Student: The target is a phasin protein from Alphaproteobacteria: MALIEDLADQLAADTMTAMREMGDDQLYMQVSKVLGASSQTLQEAFLTSIRIRQAEVRARQFLEQTIAAARSGAAPPEAPRPAEDGH

The starting minibinder is: SEELEEARRLMRERLRLLRIGADDAEFKRKAREFLIAYAMFLDALVAVDEAERSGEASEEELERLYEELRKRFREMLAAFERFKRAVERVRAQ

Co-folded model of the target and the binder:
Amino acid sequence: MALIEDLADQLAADTMTAMREMGDDQLYMQVSKVLGASSQTLQEAFLTSIRIRQAEVRARQFLEQTIAAARSGAAPPEAPRPAEDGH
Amino acid sequence: SEELEEARRLMRERLRLLRIGADDAEFKRKAREFLIAYAMFLDALVAVDEAERSGEASEEELERLYEELRKRFREMLAAFERFKRAVERVRAQ
Repeated sequence: MALIEDLADQLAADTMTAMREMGDDQLYMQVSKVLGASSQTLQEAFLTSIRIRQAEVRARQFLEQTIAAARSGAAPPEAPRPAEDGH
Repeated sequence: SEELEEARRLMRERLRLLRIGADDAEFKRKAREFLIAYAMFLDALVAVDEAERSGEASEEELERLYEELRKRFREMLAAFERFKRAVERVRAQ
């Protein structure tokens, strides 16, 4: 349990960093394609970690926009959707 | 394992260098190639671990899985070397 989940979470973090630094927000899908050849467990854990990290990014962006709107007196932004279309 | 620790070290080194070539398409291609090779190595590592823990894999199956693991480790090292050359090229600009 700990090995696979730890590896998956580390790979997800590394992939998120790469996507941000290289401007490629679809890179995680290419990574997920190479993880399932032998074990779906690693692939599933990876995609779960990616989904959580993407949700955190959207929530932080929403928070920052809400704070900026409050400081300027503008209407607050709409809340982001909680999940994307599946994967 | 020693292979896993080396792979993690290479990945950390790679991540620190990504910013250098953010505007260079060939650099980004090499960085992507290494990430994919690293993921393929991890997939092979998990396959070996699962086969060993099951206790049901034959000696022939284990030998095949270890051969694949070694192959992917070497491919990952080669991808890292290509990425390092891309780093050097960008720094020379």

Tutor: The structures and binding effects here are model predictions, so experiments might show something different.

Student: Does binding rise after D43->G?

Tutor: Yes, it is predicted to rise. D43, on the binder's second helix, lies against target L35 and S38 and hydrogen-bonds to the S38 backbone. Glycine only grazes target S38 and L42, while binder V46 gains contact with target S39. Removing a charge beside leucine may let the helices settle together. This variant becomes the incumbent.

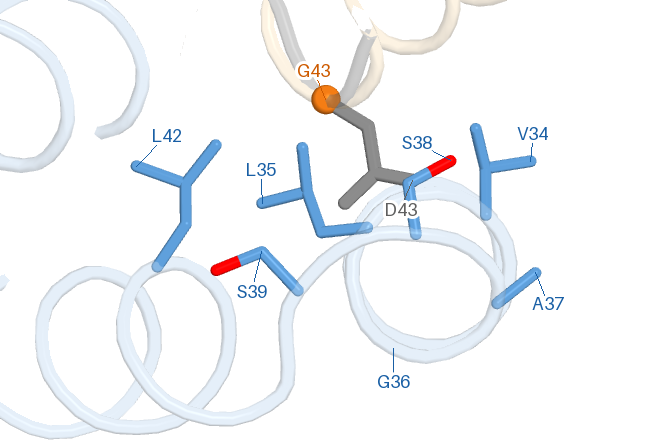
D43->G near target L35, S38 and L42, with the old side chain gray, the new one orange and target residues blue. Only one of the repeated predictions is pictured each time, with dashes for its possible hydrogen bonds; the text counts only contacts that most of the models share.

Student: Is binding enhanced by V46->Y?

Tutor: No, it is predicted to be greatly diminished. Valine, further along that helix, rests against target I4, S39 and L42. Tyrosine keeps these and adds T41, but binder R19 and E50 lose their packing against target E21 and I4. The ring probably needs more room than this spot offers.

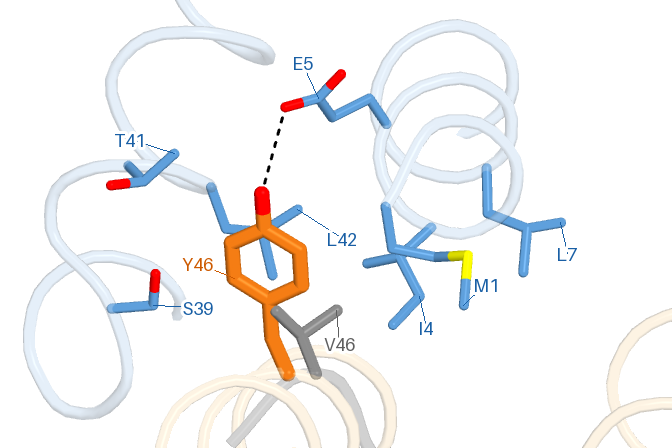
V46->Y among target I4, S39, T41 and L42.

Student: How does predicted affinity change with K28->R + M40->Y + V46->A?

Tutor: It holds steady. On the second helix, arginine meets target M22 as lysine does, and tyrosine takes over methionine's contact with target V34. Alanine keeps target L42 but gives up I4 and S39. The combination is tolerated, though individual effects could cancel, and it is not carried forward.

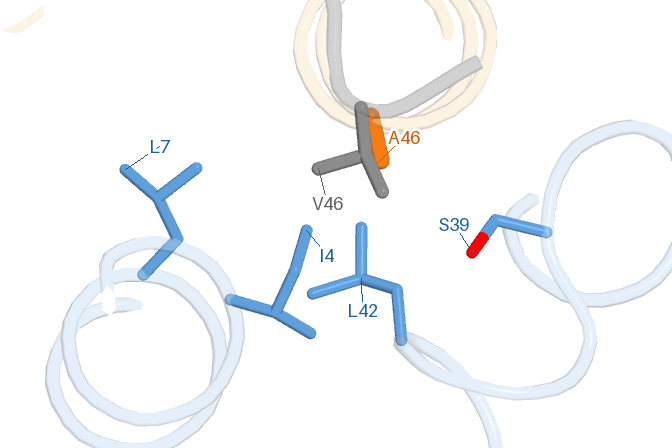
V46->A near target I4, S39 and L42.

Student: Might K28->V make this a weaker binder?

Tutor: Yes, weaker by prediction. Both residues touch target M22, so the contacts explain little. Valine is short and branched near the backbone, which may suit this helical position less than a long, flexible side chain.

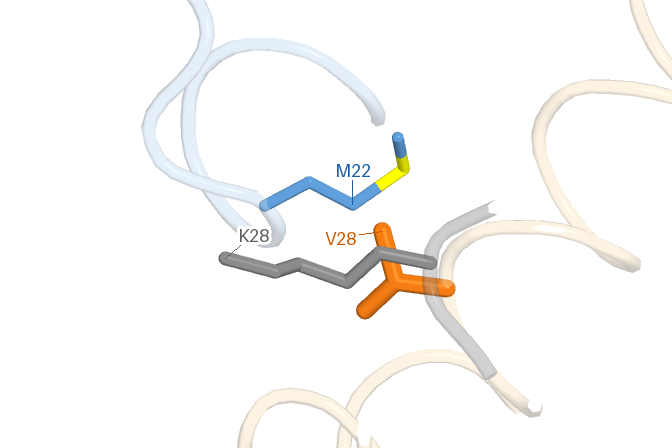
K28->V beside target M22.

Student: Evaluate V46->A alone: better, worse or equivalent?

Tutor: Equivalent in predicted binding. Alanine again retains only target L42, so valine's contacts with target I4 and S39 seem dispensable. This position apparently accepts shrinking more readily than a large ring. The incumbent keeps valine.

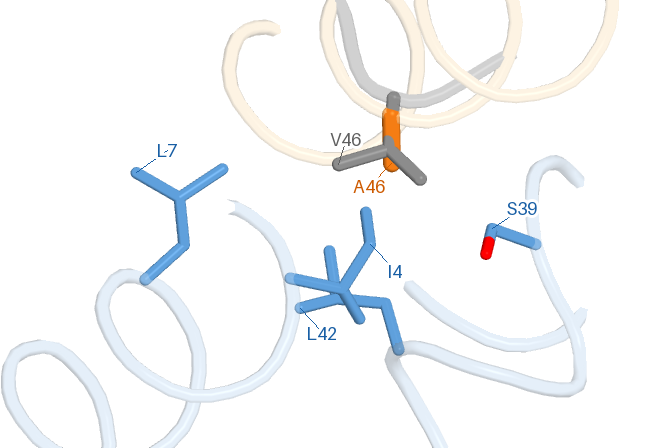
V46->A with target I4, S39 and L42.

Student: Does binding rise after L35->Q + A39->L + L45->H?

Tutor: No, predicted binding falls sharply. In the incumbent's second helix, L35 nestles against target T15, L27 and V31, A39 skims target L11, V31, V34 and L35, and L45 brushes target L7. The variant cannot be placed reliably on the target, so its contacts are unknown. Added polarity on a greasy face or crowding at binder position 39 could be responsible.

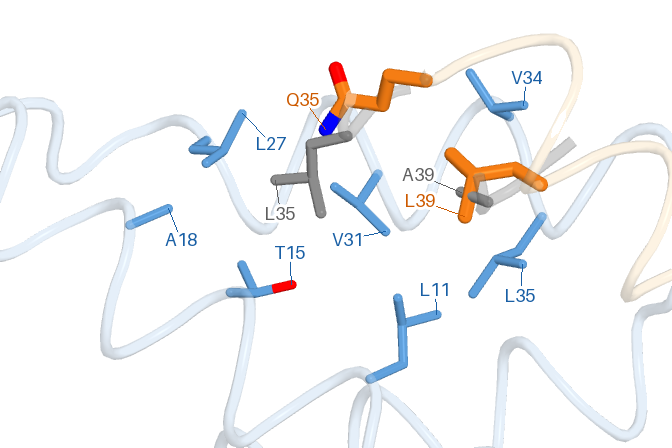
A39->L + L35->Q near target L11, T15, L27, V31 and V34.

Student: Is binding enhanced by K28->R + K30->R + L35->M?

Tutor: No, it is essentially unaltered in the prediction. R28 keeps target M22, and neither residue at binder position 30 engages the target consistently. Methionine preserves leucine's contacts with target T15, L27 and V31 and also reaches D14. A flexible nonpolar chain seems to fit, but the incumbent stays.

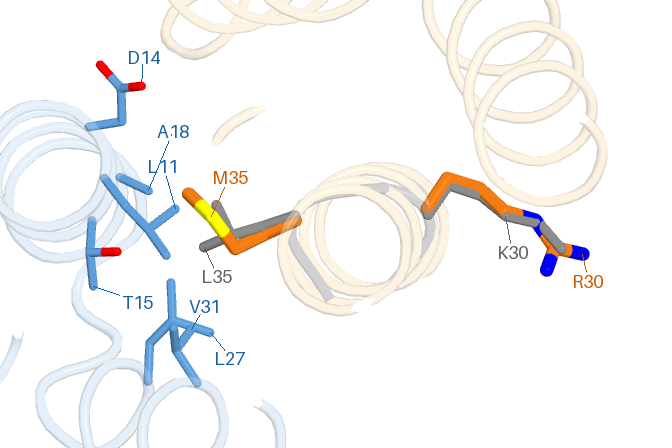
L35->M + K30->R, with target D14, T15, L27 and V31.

Student: What does L4->F do to predicted affinity?

Tutor: It falls. Near the start of the binder's first helix, both leucine and phenylalanine lean on target L7. The contacts don't explain the loss, though a rigid ring may fit less comfortably.

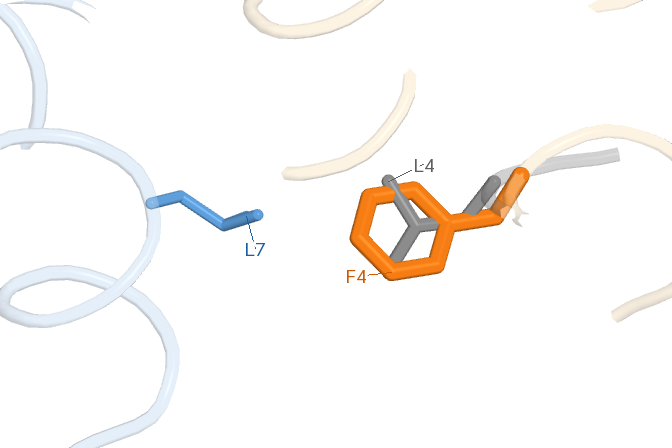
L4->F beside target L7.

Student: I wonder whether L35->I makes it a weaker binder.

Tutor: Yes, it is expected to be weaker. Leucine's firm contacts with target T15, L27 and V31 give way to glancing ones with those residues and A18. The two side chains are equally large, so shape is the likely issue: isoleucine branches closer to the backbone.

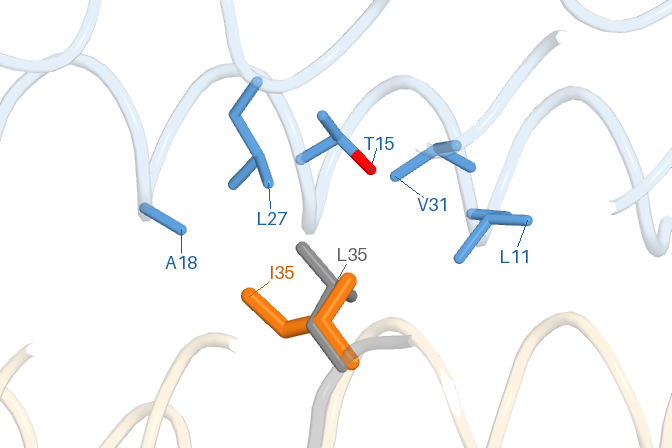
L35->I among target T15, A18, L27 and V31.

Student: Is L35->A better, worse or equivalent?

Tutor: Equivalent, as modelled. Alanine keeps only target L27. Elsewhere, binder R8 gains a hydrogen bond to target Q10 and binder A39 meets target V34, while binder I36 and E50 lose target V31 and I4. These shifts may balance out, and a small side chain seems easier to accommodate than an awkwardly shaped one. Leucine stays.

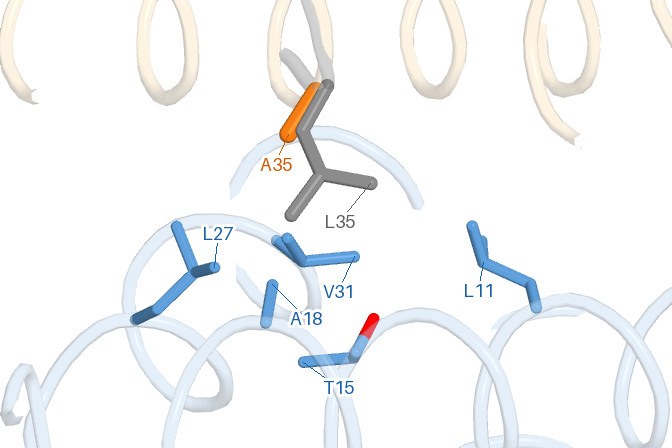
L35->A near target T15, L27 and V31.

Student: Does binding rise after L15->Y + K28->Q + A31->V?

Tutor: No, computed binding drops steeply. On the first helix, tyrosine keeps leucine's contacts with target D14 and T17 and adds hydrogen bonds to D14 and the A13 backbone. Q28 still meets target M22, and V31 presses on it where alanine only brushes it. However, binder L18 trades target A18 for T17, and binder E50 loses target I4. Extra bulk may shift the helices, but no single substitution can be blamed.

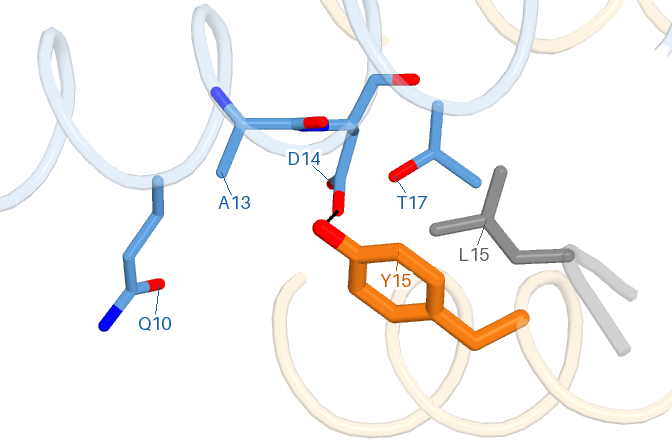
L15->Y beside target A13, D14 and T17.

Student: Is binding enhanced by K28->R alone?

Tutor: No, predicted binding is essentially unchanged. Arginine retains target M22, while binder L42 gains target L7 and binder E50 loses target I4. Lysine and arginine both offer a long stem with a positive tip, which may make them interchangeable here. The incumbent stands.

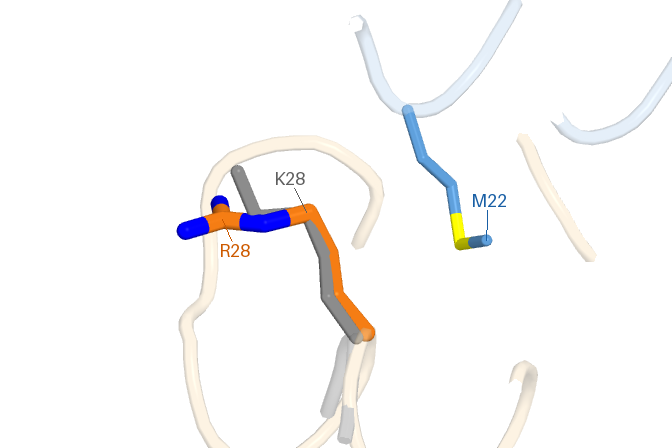
K28->R beside target M22.

Student: Describe the change in predicted affinity with K28->R + L35->M + D49->H.

Tutor: It rises. R28 stays on target M22. M35 keeps target T15 and L27, loses V31 and gains D14 and A18. Toward the end of the second helix, D49 has no lasting partner, whereas histidine lies against target L3, plausibly a better match for a ring than for a carboxylate. The other two substitutions are neutral alongside K30->R, which points toward histidine, but it is not tested alone. All three enter the new incumbent.

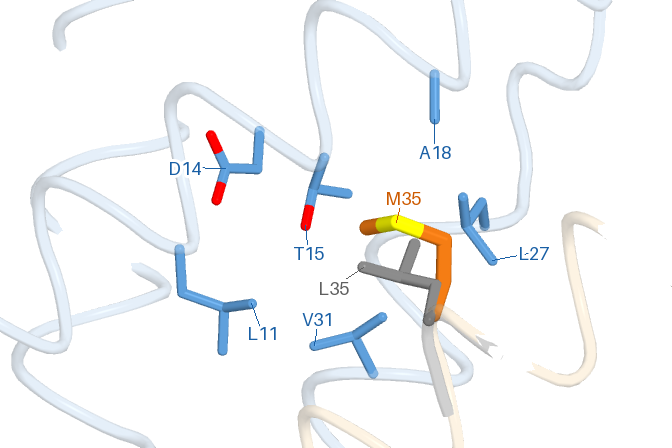
L35->M among target D14, T15, A18 and L27.

Student: Could you tell me whether M35->R weakens binding?

Tutor: Yes, greatly, according to the prediction. Methionine spans target D14, T15, A18 and L27. Arginine touches only L27 and V31, forming no salt bridge with D14, and binder E50 loses its hydrogen bond to target S39. Putting a charge in this largely nonpolar patch is probably costly.

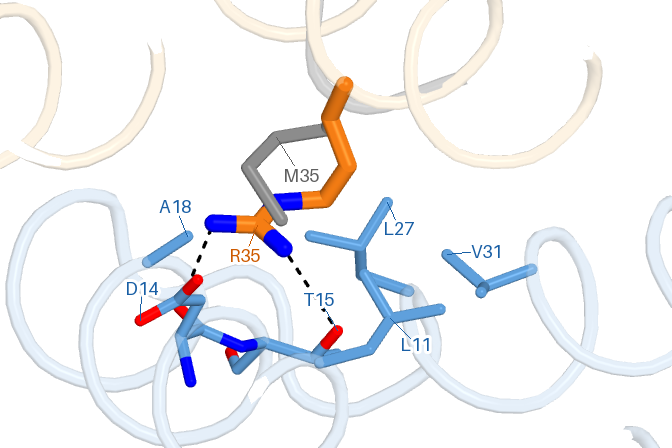
M35->R among target D14, T15, A18, L27 and V31.

Student: Evaluate R32->K + I36->L + R70->E: better, worse or equivalent?

Tutor: Worse in predicted binding. On the second helix, R32's salt bridge with target D24 is replaced by lysine's hydrogen bond to target Q30. L36 keeps isoleucine's contacts with target Q30 and V31 but loses V34. Binder E50 also loses its hydrogen bond to target S39. Position 70, on the third helix, has no regular target contact either way. The lost interactions are plausible causes, though the substitutions cannot be separated.

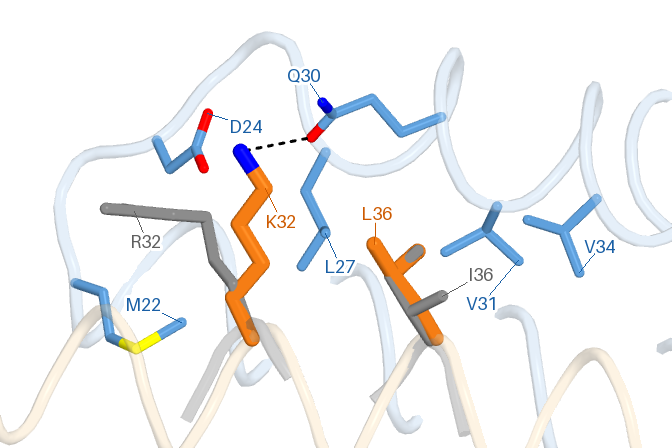
I36->L + R32->K near target D24, Q30, V31 and V34.

Student: Does binding rise after M40->Y?

Tutor: No, it stays flat in the prediction. Tyrosine covers target V34 as methionine does, and binder R8 gains a salt bridge with target D6. There appears to be room for a ring, without any benefit, so methionine stays.

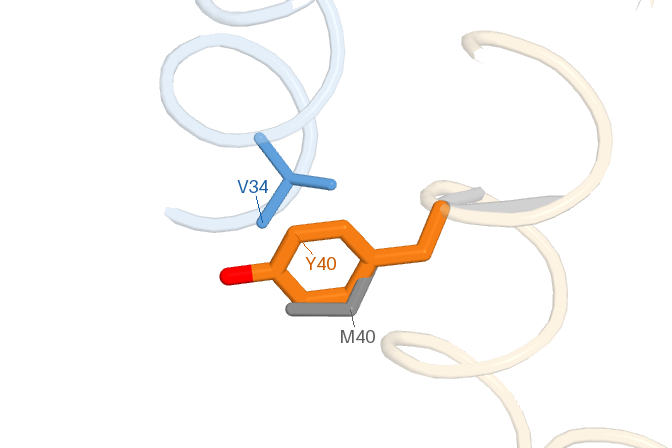
M40->Y beside target V34.

Student: Which design is best overall, and what does this target want?

Tutor: The best carries K28->R + L35->M + D43->G + D49->H and is predicted to bind far better than the start: SEELEEARRLMRERLRLLRIGADDAEFRRKAREFMIAYAMFLGALVAVHEAERSGEASEEELERLYEELRKRFREMLAAFERFKRAVERVRAQ

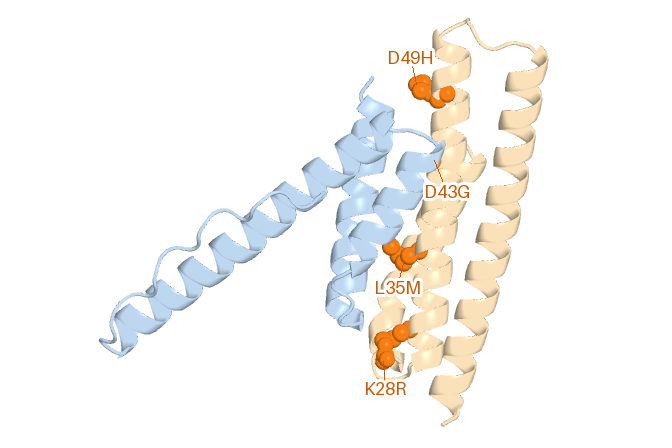
The final complex, with the target pale blue, the binder pale orange and side chains that differ from the start as orange spheres.

Tutor: The predictions favor a mostly nonpolar face across two binder helices. On the first, L4 meets target L7, M11 and L15 meet target D14, and L18 meets target A18 and E21. On the second, Y38 and L42 cover target L11, and I36 and M40 cover target V34. Polar anchors accompany these: binder R19 with target E21, binder R32 with target D24, and binder E50 with target S39 and T41.

At the binder positions explored, they favor lysine or arginine at 28, methionine, leucine or alanine at 35, glycine over aspartate at 43, a small nonpolar residue at 46, and probably histidine at 49, against target L3. They disfavor phenylalanine at 4, valine at 28, isoleucine at 35, and especially arginine at 35 or tyrosine at 46. Fit appears to matter more than simply touching more of the target.